Fitting a minibinder to a cation:proton antiporter regulatory subunit

The chemical problem at this site was how to cover a largely nonpolar surface, spread over a helix and several strands, while accommodating exposed backbone groups and an arginine at its edge. The target was a cation:proton antiporter regulatory subunit from the Terrabacteria group, possibly a single domain of it. Every structure and outcome here came from computer prediction, and none from an assay.

The target sequence: MPEIEETALPGLGVRFEFRSDEGHRIGVVHHRNGRRELFVCTPADIDSAALTLQLSDDESHALADALGGSSVIESLGAIQQIAGLAIDWLPVEPGTPYVGKAIGDAEVRTRTGVSVVAVIRGDEAHPAPGTEFTFESGDLVVVVGTADGIKTVRTLLTAG

The starting binder, 64 residues long: MKKLSPSKKRKIRELIRDIEIFAKVIKEYIKNPDFLKDEKDIRIIRFLTLIVYYFLKQILKLLQ

Predicted starting complex, target first:
Amino acid sequence: MPEIEETALPGLGVRFEFRSDEGHRIGVVHHRNGRRELFVCTPADIDSAALTLQLSDDESHALADALGGSSVIESLGAIQQIAGLAIDWLPVEPGTPYVGKAIGDAEVRTRTGVSVVAVIRGDEAHPAPGTEFTFESGDLVVVVGTADGIKTVRTLLTAG
Amino acid sequence: MKKLSPSKKRKIRELIRDIEIFAKVIKEYIKNPDFLKDEKDIRIIRFLTLIVYYFLKQILKLLQ
């Protein structure tokens, strides 16, 4: 989970920021007057904003909902902290060696300690699939395990 | 009485689908009479149960 850096801006407000996995500097400034300013800096020029947007309170809420629903993400995060487990939905991308491979042959649990608890294929759900269940391109694999284990499974099922 | 937006309707539908999937997963785990002997399976069942409970609360919140 990225660590958000909080910086007080005396007379102006508070800035929250973090570095994305691809190296972008992403943040938001909460102004004292209620305005929000979203900014993005590219890895090539981390000290200069490539994009700056002024957002209203309603626009900020809409963006948060579009990014995945902040309340759902926070509640999953809280549950994961309490349980000491993580859950994720991982796509099976075309061209990976796991397309067409049975879950048992992929040895996901043995290699990573991660459990495949369900596979979602289009509108169909396959709960607790057996070891003969085969991955197909476009599957959404629901996994439970440690954060590190899930990261490993993601690289096995995706290009990155 | 608030009218449900398309985004709220979609979110509720997704939460219901996830709840149904997790309930089915729990059912499959419990069918195994030895599930109490596998600590990892017990932790997964407890984890999914907490998620189902919380998703139900989120649906109720969105319907208010």

The binder's first helix lay across the target's strands, near V117, I120 and P127. Its third helix met the target's helix at L76 and I79 and the stretch from L85 to I87. A script chose the replacements, all in the binder, and each mutant was compared with the parent sequence, the best design up to that point.

1. V25L/F47M changed both helices. V25 had rested on target V117 and P127, and F47 had nestled among target I79, Q80, A83, L85, A86, I87 and V144. For this mutant, predicted affinity declined sharply, and the model could not place the binder reliably. Leucine may have crowded the valine's space, or methionine may have filled the ring's space poorly.

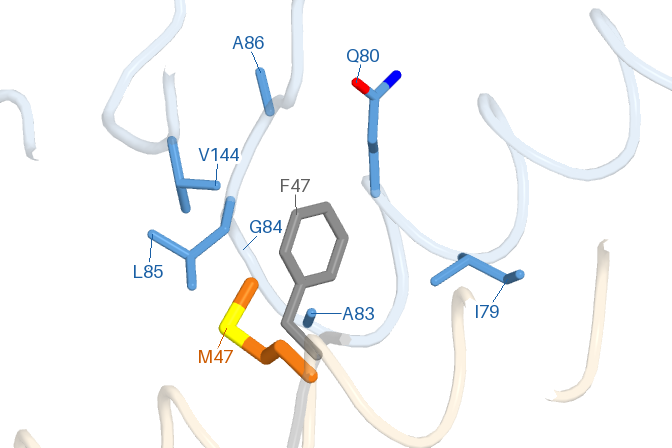
F47M laid onto the parent's pose near target I79, L85 and V144, with the old side chain gray, the new one orange and target residues blue. Throughout, dashed lines are the polar contacts of just the one model drawn; the text counts only contacts that most of the models share.

2. In D18S/I44Y, the aspartate had only grazed target W89, while the isoleucine had packed against target V117. Per the model, this mutant probably bound far more weakly, and no dependable complex emerged. A tyrosine ring may have been too bulky for that spot, although the serine could have contributed.

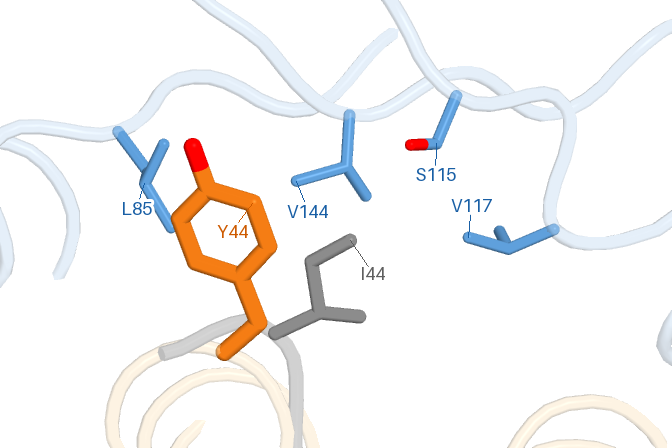
I44Y laid onto the parent's pose near target L85, V117 and V144.

3. R17F/Y54H replaced an arginine that had brushed target I120 and G122, and a tyrosine lying against target S75 and I79. With these replacements, recognition of the target was predicted to improve, and the mutant became the parent sequence. F17 settled on target I120. H54 hydrogen-bonded to the backbone of target S75 and packed against L76 and I79, while binder F55 gained target V72. Either the nonpolar ring at 17 or the compact, polar ring at 54 could have been responsible.

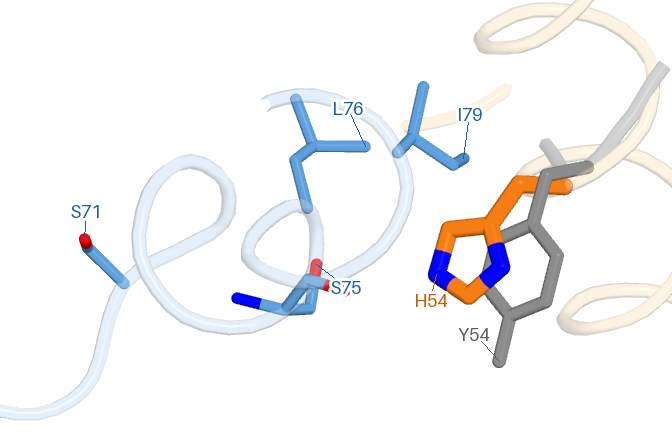
Y54H beside target S75, L76 and I79.

4. D18M/V25N altered the aspartate at the fringe of target W89 and the valine on target V117 and P127. Predicted affinity went down steeply, and the binder's position became uncertain. Burying an amide against nonpolar side chains was a plausible cost, though the effect of M18 could not be separated.

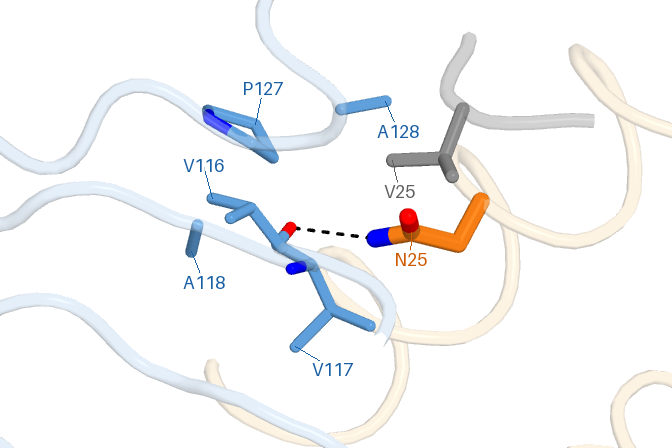
V25N beside target V117, A118 and P127.

5. In I21Y/K40R, the isoleucine had touched target I120 and A125. The lysine had hydrogen-bonded to the backbone of target G113, close to the like charge of R109. The computed outcome was a severely destabilized complex with no trustworthy arrangement. Tyrosine may have overfilled the space against the strands, while arginine retained the positive charge.

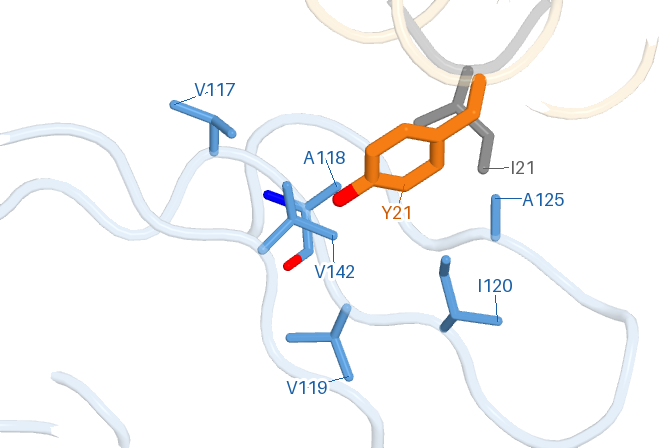
I21Y laid onto the parent's pose near target A118, I120 and A125.

6. F17D/Y29M replaced the rings that had covered target I120 and A128, respectively. My guess from the prediction was that binding weakened greatly, and the model found no convincing placement. A carboxylate would have been a poor partner for isoleucine, but losing the tyrosine may also have mattered.

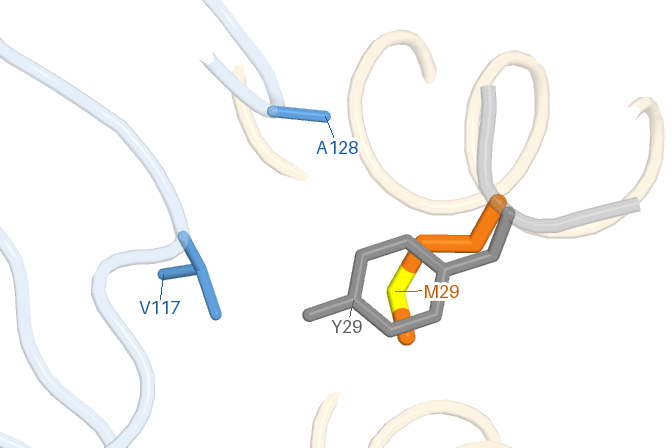
Y29M beside target V117 and A128.

7. I21T/K40M changed the isoleucine on target I120 and A125, and the lysine near target G113 and R109. For this mutant, predicted affinity improved, and it became the parent sequence. T21 kept only target A125, and M40 lightly touched target L85, R109 and S115. Binder F17 gained target D123, and binder R43 gained a hydrogen bond to the backbone of target G84. Relief of charge repulsion at 40 was a plausible reason, as was a smaller side chain at 21.

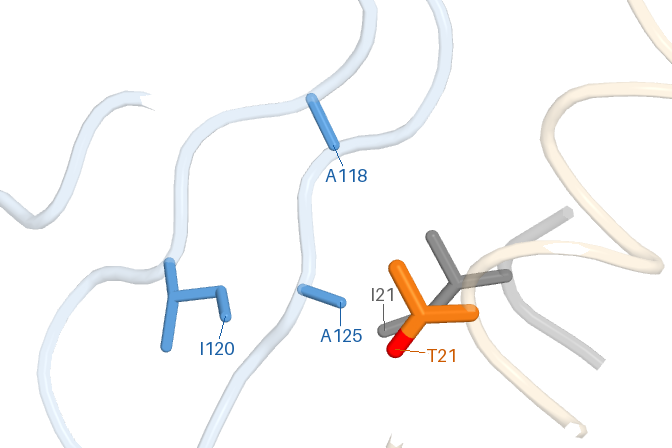
I21T beside target A118, I120 and A125.

8. F47S/I51Y replaced the phenylalanine enclosed by target I79, L85, I87 and their neighbors, along with the isoleucine on target L76 and I87. Per the model, affinity probably fell a long way, and no reliable complex formed. Serine would have left a nonpolar hollow unfilled, and tyrosine one turn along may have been too large.

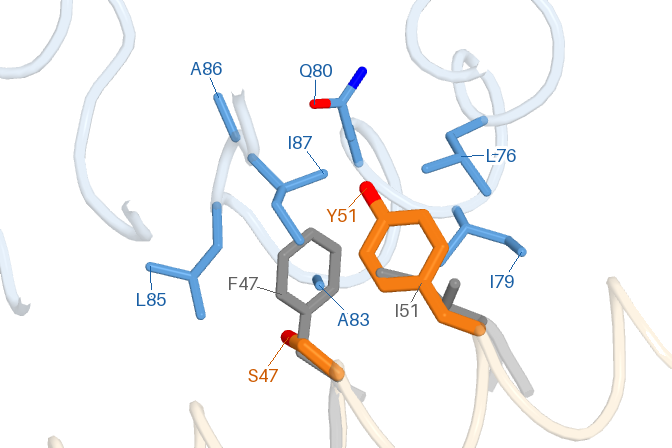
F47S/I51Y laid onto the parent's pose near target L76, I79, L85 and I87.

9. E28I replaced a glutamate that had leaned on target A128. With this replacement, recognition was predicted to improve, and the mutant became the parent sequence. I28 covered both target P127 and A128, while binder F22 gained target V142 and binder I44 gained target V144. The gain belonged to this one replacement, probably because a hydrocarbon side chain suited proline and alanine better than a carboxylate did.

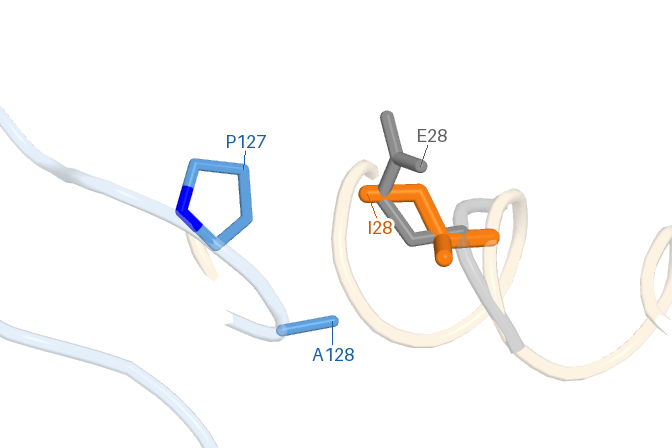
E28I beside target P127 and A128.

10. In D41N/V52I, the aspartate had formed a salt bridge with target R109, and the valine had made no lasting target contact. Predicted affinity stayed about the same, so the parent sequence was kept. N41 only brushed target R109, and I52 stayed off the interface. The salt bridge appeared dispensable when a polar side chain of similar size remained.

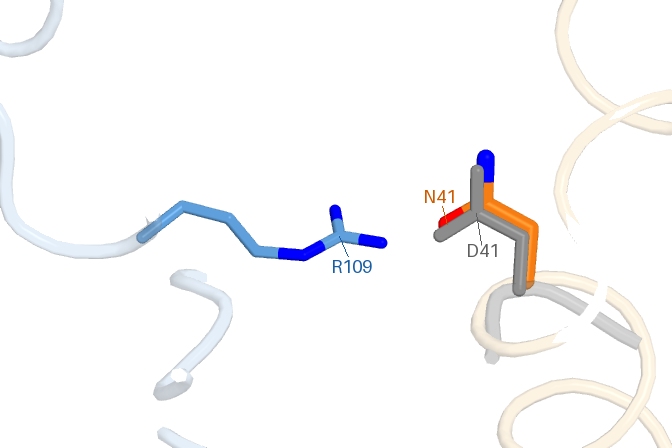
D41N beside target R109.

11. D41G removed the side chain that had paired with target R109. The computed outcome was a less stable complex. G41 made no sustained contact, although binder Y29 gained target V117. Since asparagine had been tolerated, lost charge alone seemed an incomplete explanation, and glycine may also have loosened the third helix.

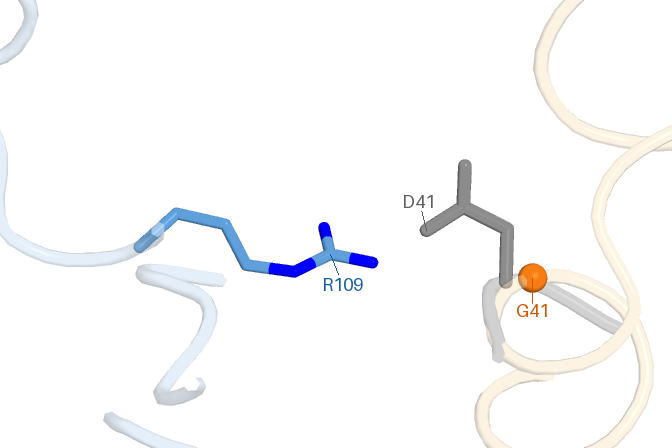
D41G beside target R109.

12. K31N/L60E changed two helical residues, neither of which had held a contact with the target. My guess from the model was that binding remained essentially unchanged, and the parent sequence stayed. Neither new side chain engaged the target, which probably explained the indifference.

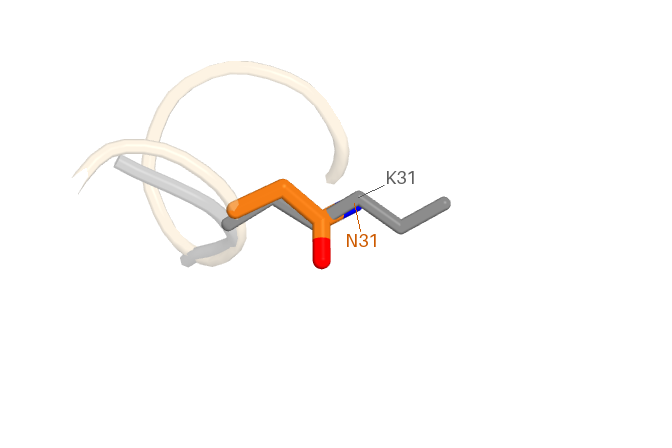
K31N, with no target residue close enough to be drawn.

13. K24E reversed the charge of a lysine resting on target P127. For this mutant, predicted affinity held roughly steady, and the replacement was not retained. E24 lay against the same proline, suggesting that the contact used the side chain's carbon stem, whatever the charge at its tip.

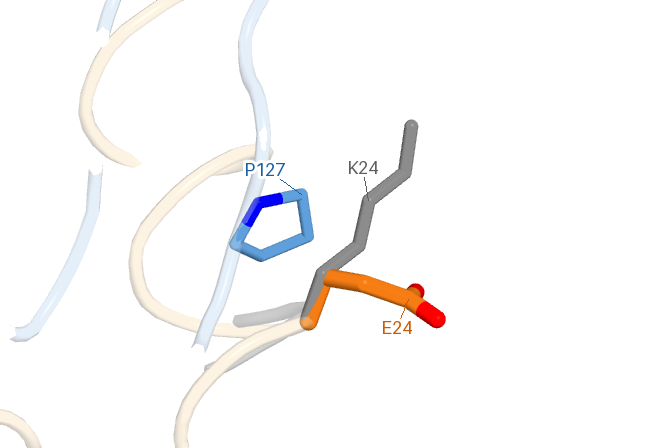
K24E beside target P127.

14. I28L/F47M changed the isoleucine over target P127 and A128, and the phenylalanine reaching from target I79 to V144. Per the model, the pair probably lowered affinity. L28 kept both partners, but M47 lost target I79 and V144, though binder I51 picked up I79. Incomplete filling of the hollow was the likelier cause and would also fit the first mutant, but leucine was not cleared.

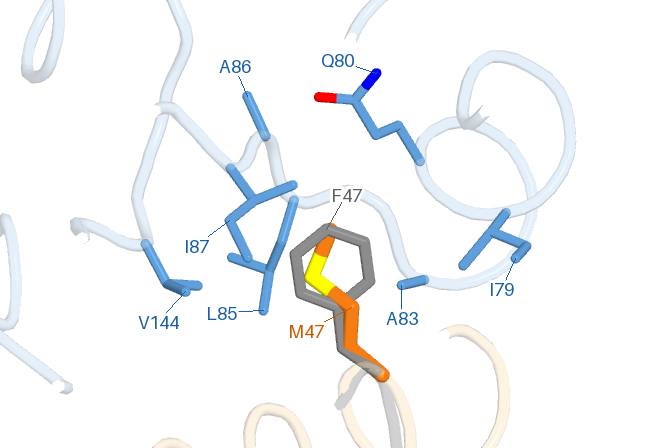
F47M among target I79, L85, I87 and V144.

15. In F22L/Q58E, the ring had spanned target I87, W89 and V142, and the glutamine had skimmed target S75. With both replacements, recognition was predicted to continue much as before, so the parent sequence remained. L22 kept only target I87, while E58 hydrogen-bonded to target S71 and packed on V72. Binder F55 gained target W89, but binder M40, R43 and I51 lost target L85, G84 and I87, respectively. Gains and losses may have cancelled.

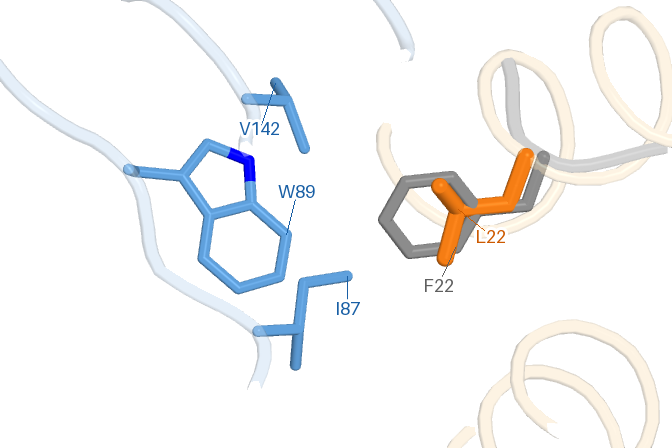
F22L beside target I87, W89 and V142.

16. D38E/R43K preserved both charges. The loop aspartate had formed a salt bridge with target R109, and the arginine had lain on target L85 and hydrogen-bonded to the backbone of A83 and G84. Predicted affinity went down. E38 no longer held the target, and K43 merely grazed target L85. Side-chain geometry apparently mattered beyond charge, at one position or both.

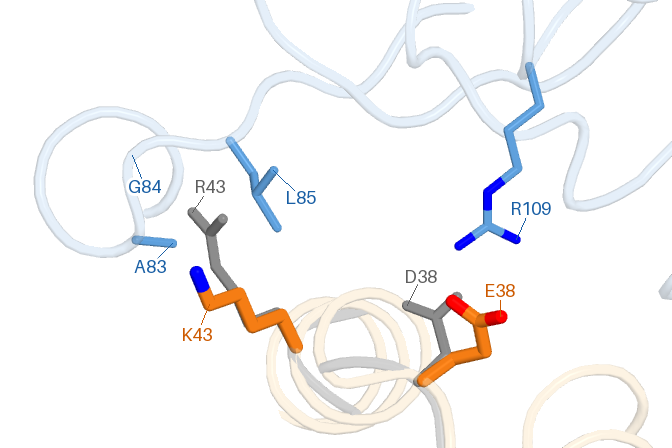
D38E/R43K near target A83, G84, L85 and R109.

17. Y29R/D41E replaced the tyrosine on target A128 and the aspartate paired with target R109. The computed outcome was a destabilized complex. R29 hydrogen-bonded to target S115, but E41 scarcely touched R109, and binder M40 lost target L85. Given the tolerance of asparagine at 41, the lost tyrosine packing or glutamate's extra length seemed likelier causes than the broken salt bridge alone.

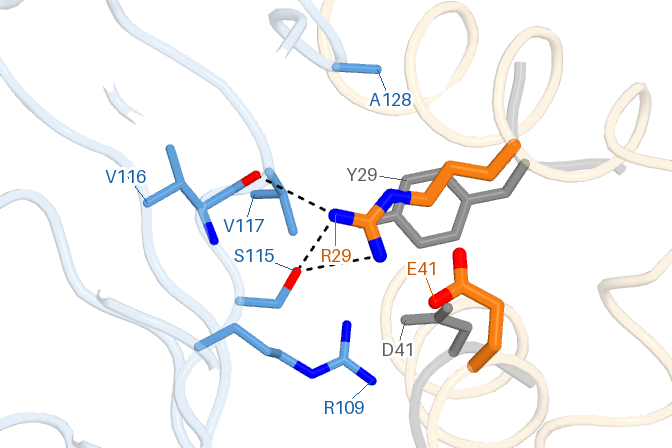
Y29R/D41E near target R109, S115 and A128.

18. F22M/D41W changed the ring on target I87, W89 and V142, and the aspartate facing target R109. My guess from the prediction was that binding became much weaker, and the binder could not be placed with confidence. Because leucine had been tolerated at 22, the bulky tryptophan was the stronger suspect, though neither replacement was tested alone.

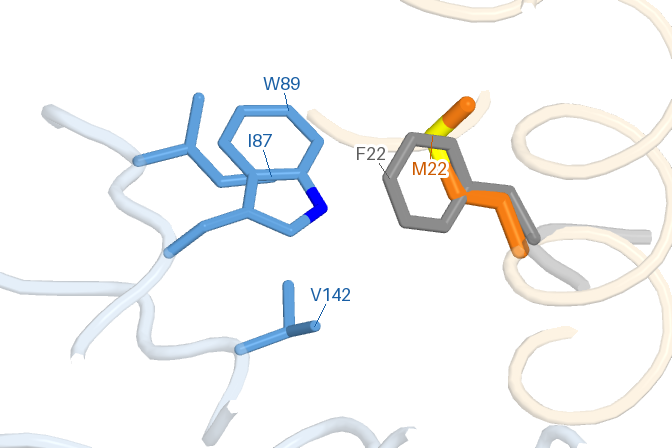
F22M laid onto the parent's pose near target I87, W89 and V142.

19. In I28L/R43Q, the isoleucine had covered target P127 and A128, and the arginine had engaged target A83, G84 and L85. For this mutant, predicted affinity declined. L28 retained its contacts, whereas Q43 lost the backbone hydrogen bonds and only brushed target L85. As with lysine, that pointed toward a need for arginine, although leucine had now appeared in two weaker mutants and might have shared the cost.

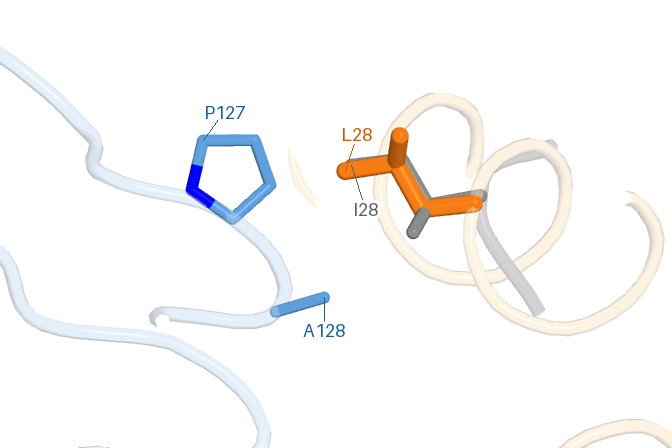
I28L beside target P127 and A128.

The best design was the ninth mutant, carrying R17F/I21T/E28I/K40M/Y54H relative to the start. Its interface was modelled confidently, and its predicted binding was far better than that of the starting binder.

The final sequence: MKKLSPSKKRKIRELIFDIETFAKVIKIYIKNPDFLKDEMDIRIIRFLTLIVYHFLKQILKLLQ

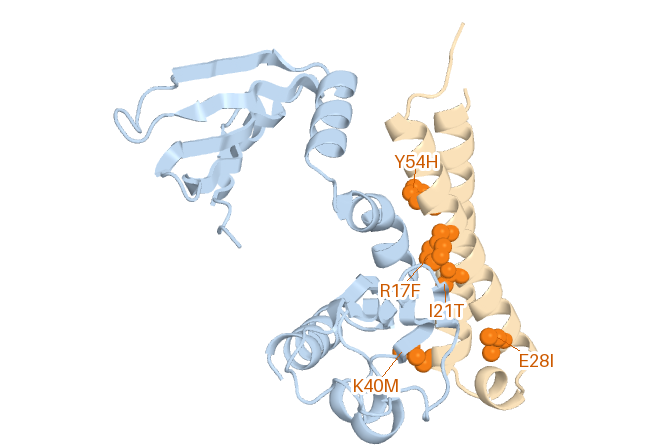
The whole final complex, with the target pale blue, the binder pale orange and side chains that differ from the start as orange spheres.

The predictions favored a nonpolar core of well-matched sizes. Binder F47 filled the hollow around target I79, L85, I87 and V144, supported by binder I44 and I51, while binder V25 covered target V117 and P127. The clearest single gain was isoleucine at 28, over target P127 and A128. Gains also came with phenylalanine at 17 against target I120, small threonine at 21, uncharged methionine at 40, and histidine at 54 against the backbone of target S75, though these arrived in pairs.

At the polar edge, the predictions favored binder R43 for the backbone of target A83 and G84, and short side chains facing target R109: aspartate at 38, and aspartate or asparagine at 41. Binder positions 24, 31, 52 and 60 tolerated the replacements tried, as did 22 and 58 together. The predictions argued against glycine at 41 and, on the evidence of paired replacements, against large rings at 21, 41, 44 or 51, losing the rings at 17, 29 or 47, and leucine or asparagine in place of V25.